The target is a DUF4398 domain-containing protein from Pseudomonas.

Target sequence: MINRLIPASLALLLLAGCANDPVPTEQMRLTEQAIEQATAVGATSEDASMQLALSKQQLAQAALLNEQYKEARVLAEQAELDAREAESRVLATRSTEQLLELNKRINSMRKQLGYQL

Starting antibody Fv: VH: EVQLVQSGAEVKKPGSSVKVSCKASGGTFNNYAISWVRQAPGQGLEWMGVIRPSSGRTNYAQKFQGRVTITADESTSTAYMELSSLRSEDTAVYYCARSVKSPPSLSALAYWGQGTLVTVSS VL: NFMLTQPHSVSESPGKTVTISCTRSSGRIGFLFLQWYQQRPGSAPTTVIYDGNKRPSGVPDRFSGSIDSSSNSASLTISGLKTEDEADYYCQSVDVLSLQIVFGGGTKLTVL

All structures and binding changes here come from a computational model of the interface, not from measurement.

The first step puts serine in place of L:Arg28, isoleucine in place of L:Phe31, glycine in place of L:Phe33 and isoleucine in place of L:Leu97, and the binder is predicted to bind less tightly. (Each chain is numbered sequentially; H: and L: mark the binder's heavy and light chains, and target residues have no prefix.) Originally, L:Arg28 forms a salt bridge with Glu32 and a hydrogen bond to Gln57, L:Phe33 lies against Gln61, Ala62 and Leu65, L:Leu97 meets Met28, and L:Phe31 grazes Gln58. The variant cannot be placed reliably, but losing both a charge pair and an aromatic surface is a plausible cost. The starting design remains the template, the best design so far, on which the next step builds.

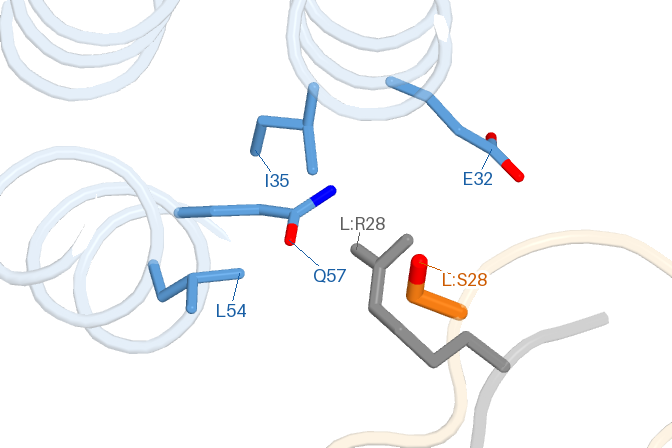
Serine in place of L:Arg28 near Glu32 and Gln57, with the old side chain gray, the new one orange and target residues blue. Only one of the repeated predictions is pictured each time, with dashes for its possible hydrogen bonds; a bond that most other predictions lack is treated as absent in the text.

Phenylalanine in place of H:Arg57 moves predicted binding downward. This CDR-H2 arginine pairs with the target's Glu67, and an uncharged ring cannot keep that salt bridge. That may explain the loss, although the new contacts are uncertain. The template is unchanged.

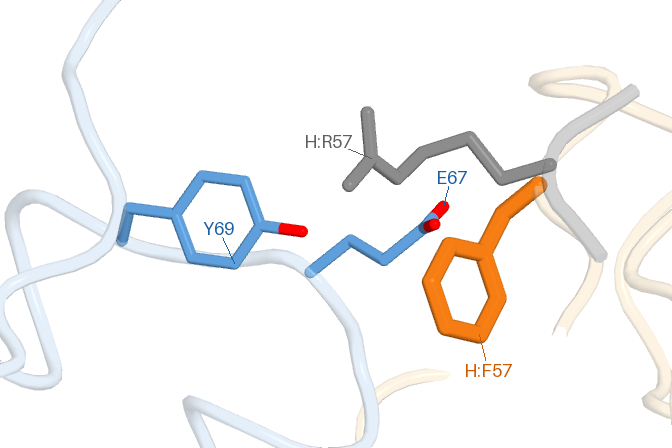
Phenylalanine in place of H:Arg57 near Glu67 and Tyr69, with the variant laid onto the template's pose.

With aspartate in place of H:Pro103, the modelled binder underperforms the template. The proline, in CDR-H3, rests on Ala62. No dependable pose emerges, but a carboxylate is probably a poor partner for alanine's methyl group. The proline stays.

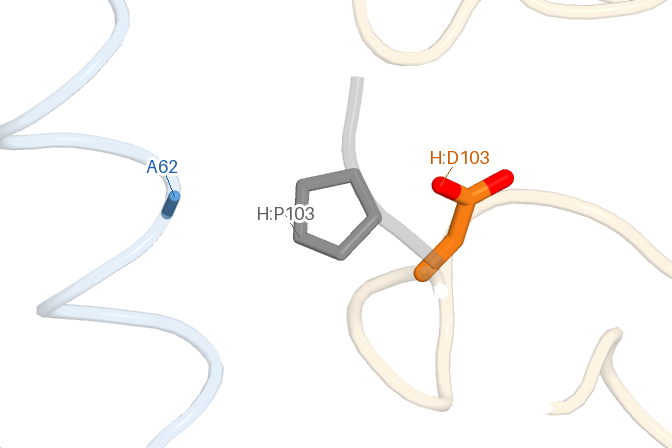
Aspartate in place of H:Pro103, beside Ala62.

According to the prediction, threonine in place of H:Arg52, arginine in place of H:Leu106, histidine in place of L:Arg28 and valine in place of L:Phe33 make the binder worse at holding the target. In the template, H:Arg52 forms a salt bridge with Glu67 and a hydrogen bond to the Leu65 backbone, while H:Leu106 sits against Leu65 and Asn66. Charge pairing and packing are both at risk, and with the new arrangement unresolved, no one substitution can be blamed. None is kept.

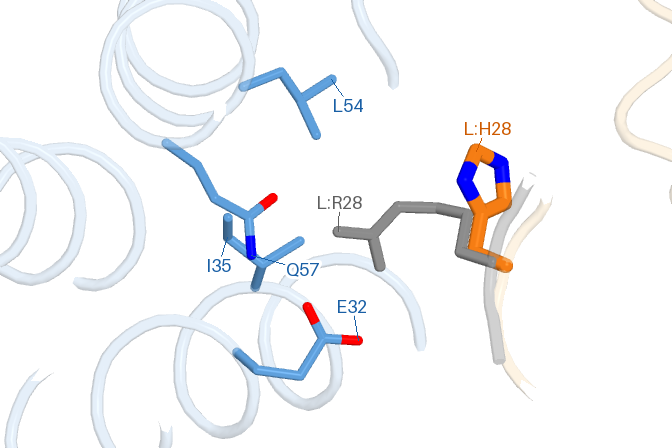
Histidine in place of L:Arg28 near Glu32 and Gln57, with the variant laid onto the template's pose.

With histidine in place of H:Arg57, glycine in place of H:Lys101, lysine in place of L:Leu32 and asparagine in place of L:Phe33, the binder is expected to bind less tightly. H:Lys101 only brushes Asn66, but L:Leu32 covers Gln58, next to the patch under L:Phe33. The model settles on no clear pose. Polar replacements may spoil this CDR-L1 packing, and mostly neutral histidine is likely a weaker partner for Glu67. The template stands.

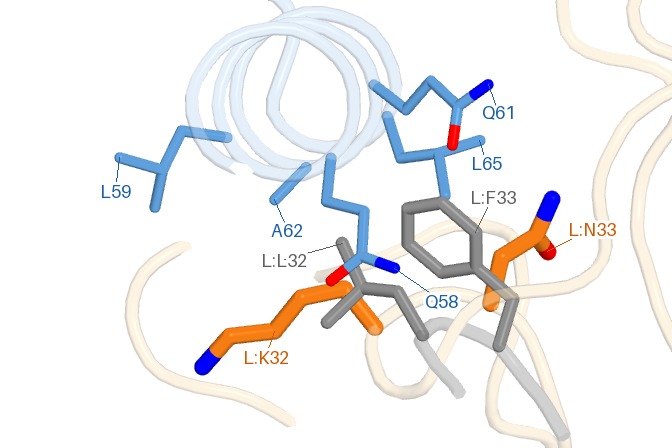
Asparagine in place of L:Phe33 and lysine in place of L:Leu32, near Gln58, Gln61, Ala62 and Leu65.

Arginine in place of H:Ser55, together with phenylalanine in place of H:Arg57, lowers computed binding. Both original residues engage Glu67, the serine through a hydrogen bond. The variant's contacts are unknown, but a nearby arginine apparently does not make up for what is removed. The pair is dropped.

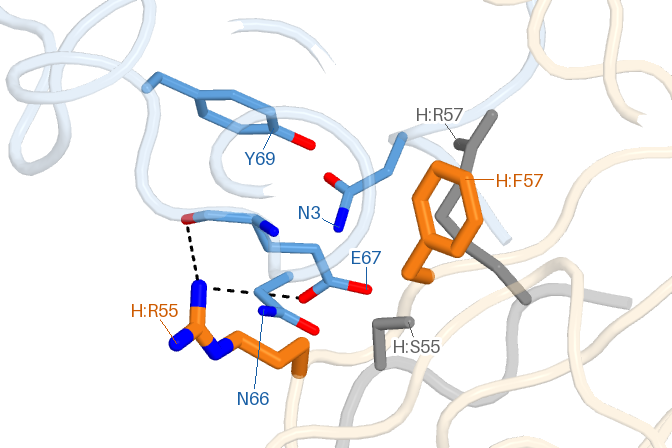
Arginine in place of H:Ser55 and phenylalanine in place of H:Arg57, near Asn66, Glu67 and Tyr69.

With arginine in place of L:Leu99, the binder is predicted to outbind the template. The leucine, in CDR-L3, hardly reaches Leu65. Arginine forms hydrogen bonds to Tyr69 and the Leu64 backbone, and elsewhere L:Arg28 gains packing against Leu54. A long hydrogen-bond donor seems to suit this spot near the end of a target helix, where leucine leaves polar groups unused. This variant becomes the template.

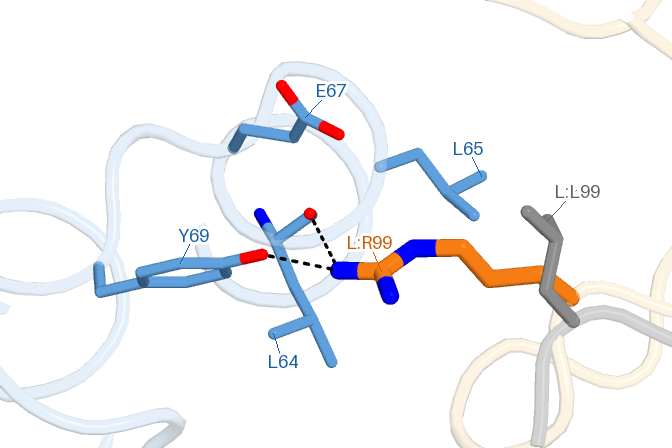
Arginine in place of L:Leu99, near Leu64, Leu65, Glu67 and Tyr69.

According to the prediction, aspartate in place of H:Arg57 and tryptophan in place of L:Leu32 weaken the binder's hold. In the template, H:Arg57 packs and pairs with Glu67, while L:Leu32 packs against Gln58 and bonds to it through its own backbone. Aspartate could repel Glu67 and tryptophan could crowd the helix, though no trustworthy pose confirms either. Both are discarded.

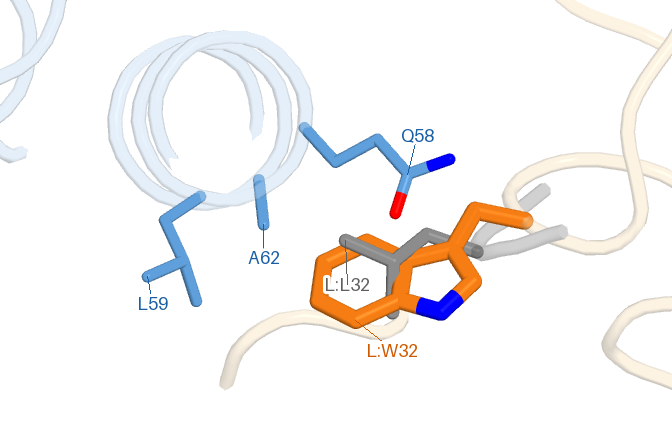
Tryptophan in place of L:Leu32, near Gln58, Leu59 and Ala62.

With methionine in place of L:Val96, the modelled binder binds far less tightly. This CDR-L3 valine nestles among Gln61, Leu64 and Leu65. The variant's placement is uncertain, but so large a loss from one hydrophobic exchange suggests that the site fits a compact, branched side chain and has little room for a longer one. Valine stays.

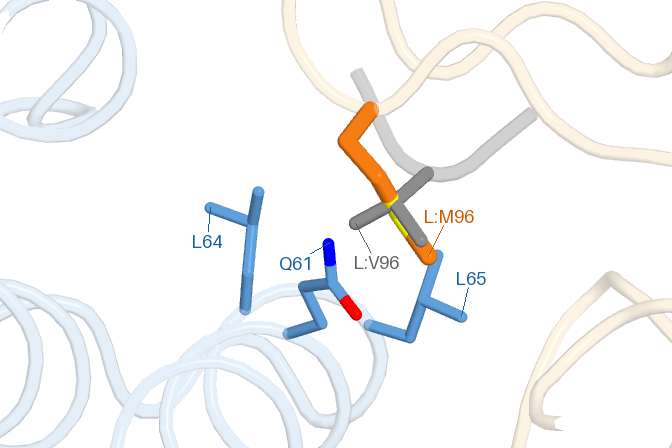
Methionine in place of L:Val96, near Gln61, Leu64 and Leu65.

Isoleucine in place of H:Leu106, with histidine in place of L:Leu32, leaves predicted binding about level. H:Leu106, which in this template only skims Ala62, gives way to an equally faint contact with Leu65. Histidine keeps the packing against Gln58 but lacks the backbone hydrogen bond. L:Arg99 trades its bond to Leu64 for packing, while H:Pro103 loses packing against Asn66 and L:Arg28 against Leu54. These shifts bring no clear advantage, so the template is retained.

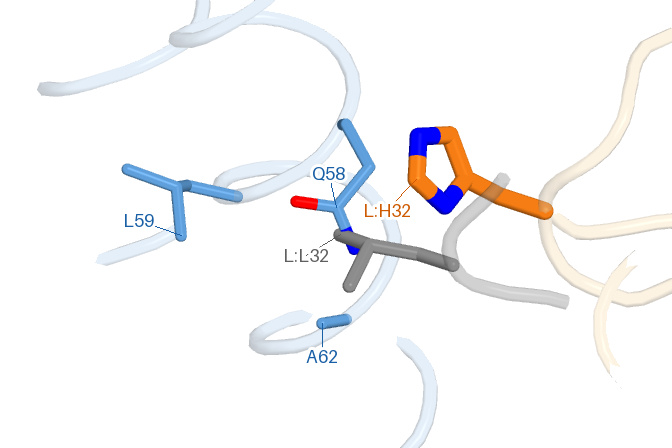
Histidine in place of L:Leu32, near Gln58, Leu59 and Ala62.

With phenylalanine in place of H:Arg57 and isoleucine in place of H:Leu106, the binder is predicted to outbind the template by a wide margin. The ring lies against Glu67 without the old salt bridge, and isoleucine now packs against Leu65. H:Ser55 regains a hydrogen bond to Glu67, and the H:Ser105 backbone gains one to Asn66. L:Arg99 again trades its Leu64 bond for packing, and L:Arg28 leaves Leu54.

Neither substitution brings a predicted gain in its earlier settings, so context appears to matter. Perhaps together, with L:Arg99 present, they seat the heavy-chain loops well enough to outweigh the lost charge pair. Both enter the template.

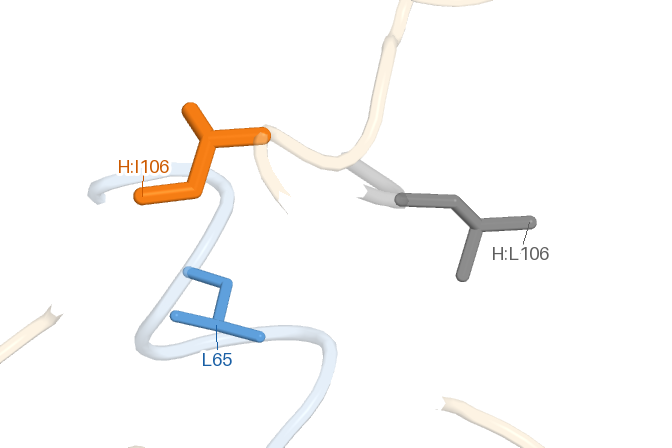
Isoleucine in place of H:Leu106 beside Leu65, with the old binder laid onto the new pose.

According to the prediction, leucine in place of H:Val100, threonine in place of H:Pro103, isoleucine in place of H:Pro104 and proline in place of H:Ser105 make the binder better at holding the target. The old prolines merely graze Asn66. Now the H:Thr103 backbone bonds to Asn66, taking over that role from H:Ser105, and H:Ile104 covers Ala62 and Leu65. H:Pro105 touches only lightly, and H:Leu100, like the valine, makes no lasting contact. H:Arg52 gains a hydrogen bond to Asn66 and loses its bond to the Leu65 backbone, while L:Phe33 comes off Ala62. The added hydrophobic cover may help, but the credit belongs to the reshaped CDR-H3 as a whole, which is carried forward.

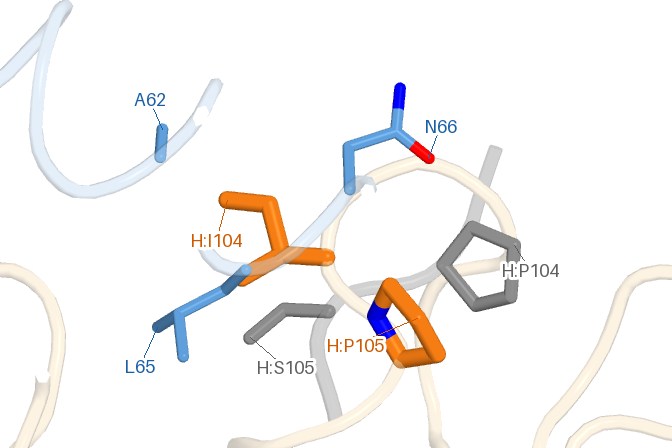
Isoleucine in place of H:Pro104 and proline in place of H:Ser105 near Ala62, Leu65 and Asn66, with the old binder laid onto the new pose.

With threonine in place of H:Arg52, phenylalanine in place of both H:Ile104 and L:Leu97, and asparagine in place of L:Arg28, the binder is expected to bind far less tightly. Threonine loses the bonds to Asn66 and Glu67, and asparagine keeps Gln57 but gives up Glu32. H:Phe104 retains only Ala62, H:Ser55 and H:Phe57 release Glu67, and H:Ile106 leaves Leu65. New contacts, including L:Phe97 against Leu64, apparently cannot offset the lost salt bridges and loosened heavy chain. The template is unchanged.

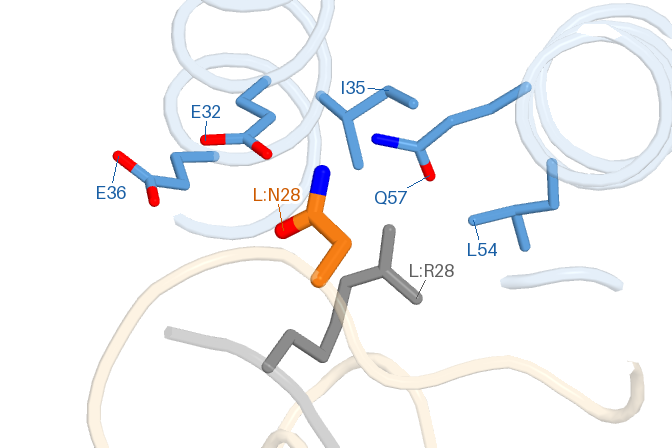
Asparagine in place of L:Arg28, near Glu32, Ile35, Leu54 and Gln57.

Serine in place of L:Arg28, with phenylalanine in place of L:Leu32, sends computed binding downward. Phenylalanine meets Gln58 as leucine does, and L:Phe33 regains Ala62. Serine, however, scarcely reaches Glu32 and makes no bond to Gln57, so it is the likelier cause, though this step does not isolate it. Neither is adopted.

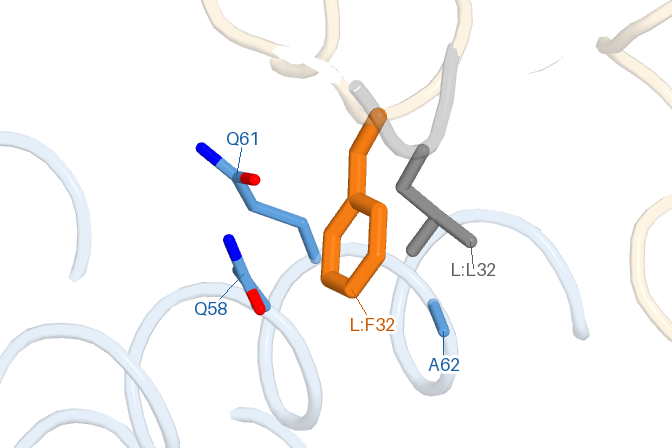
Phenylalanine in place of L:Leu32, near Gln58, Gln61 and Ala62.

With threonine in place of H:Arg52 and histidine in place of H:Thr103, the modelled binder falls far short of the template. Both original residues bond to Asn66, and the arginine also pairs with Glu67. The new geometry is unresolved, but both steps that remove H:Arg52 from this template bring large predicted losses, which points to its reach and charge. The template is kept.

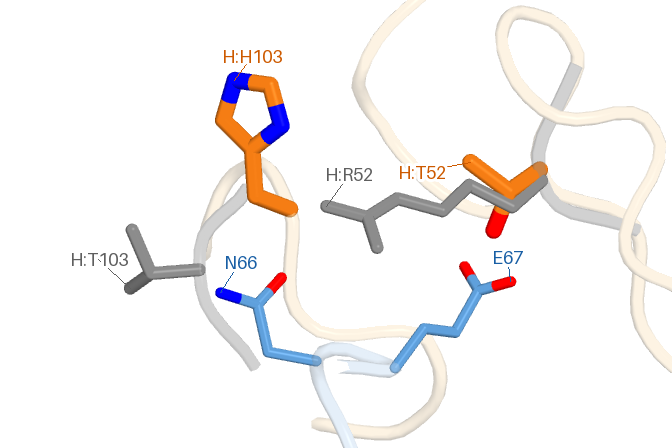
Threonine in place of H:Arg52 and histidine in place of H:Thr103 near Asn66 and Glu67, with the variant laid onto the template's pose.

The best design overall is: VH: EVQLVQSGAEVKKPGSSVKVSCKASGGTFNNYAISWVRQAPGQGLEWMGVIRPSSGFTNYAQKFQGRVTITADESTSTAYMELSSLRSEDTAVYYCARSLKSTIPISALAYWGQGTLVTVSS VL: NFMLTQPHSVSESPGKTVTISCTRSSGRIGFLFLQWYQQRPGSAPTTVIYDGNKRPSGVPDRFSGSIDSSSNSASLTISGLKTEDEADYYCQSVDVLSRQIVFGGGTKLTVL

It carries L:Arg99, H:Phe57, H:Leu100, H:Thr103, H:Ile104, H:Pro105 and H:Ile106. It is predicted to bind far better than the starting design, with moderate confidence in the modelled interface.

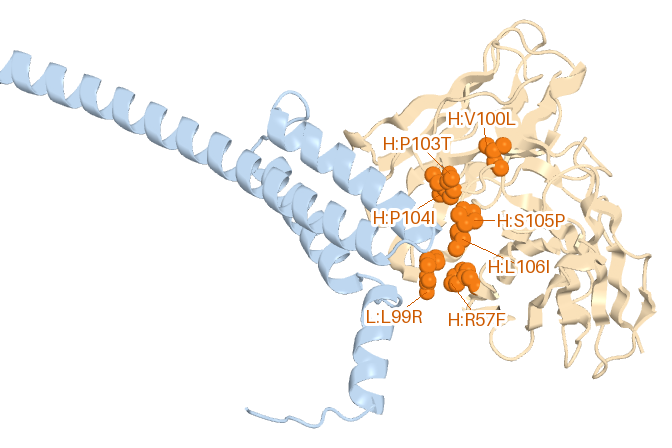
The whole final complex, with the target pale blue, the binder pale orange and side chains that differ from the start as orange spheres.

The predictions favor hydrophobic cover along the target helix from Gln58 to Leu65, flanked by polar anchors. The cover comes from compact L:Val96, aromatic L:Phe33, branched H:Ile104 and H:Ile106, and L:Leu32, with L:Leu97 reaching Thr25 and Met28 nearby. The anchors favor arginine's length and hydrogen bonding: L:Arg28 for Glu32 and Gln57, H:Arg52 for Asn66 and Glu67, and L:Arg99 for Tyr69. Small, polar H:Ser55 and the H:Thr103 backbone support them, while H:Phe57 is favored only in designs that also carry H:Ile106 and L:Arg99.

The predictions argue against a longer side chain such as methionine in place of L:Val96, and against an acid facing Ala62. They also disfavor every variant that replaces H:Arg52, L:Arg28 or L:Phe33, although each of those substitutions is tested only alongside others.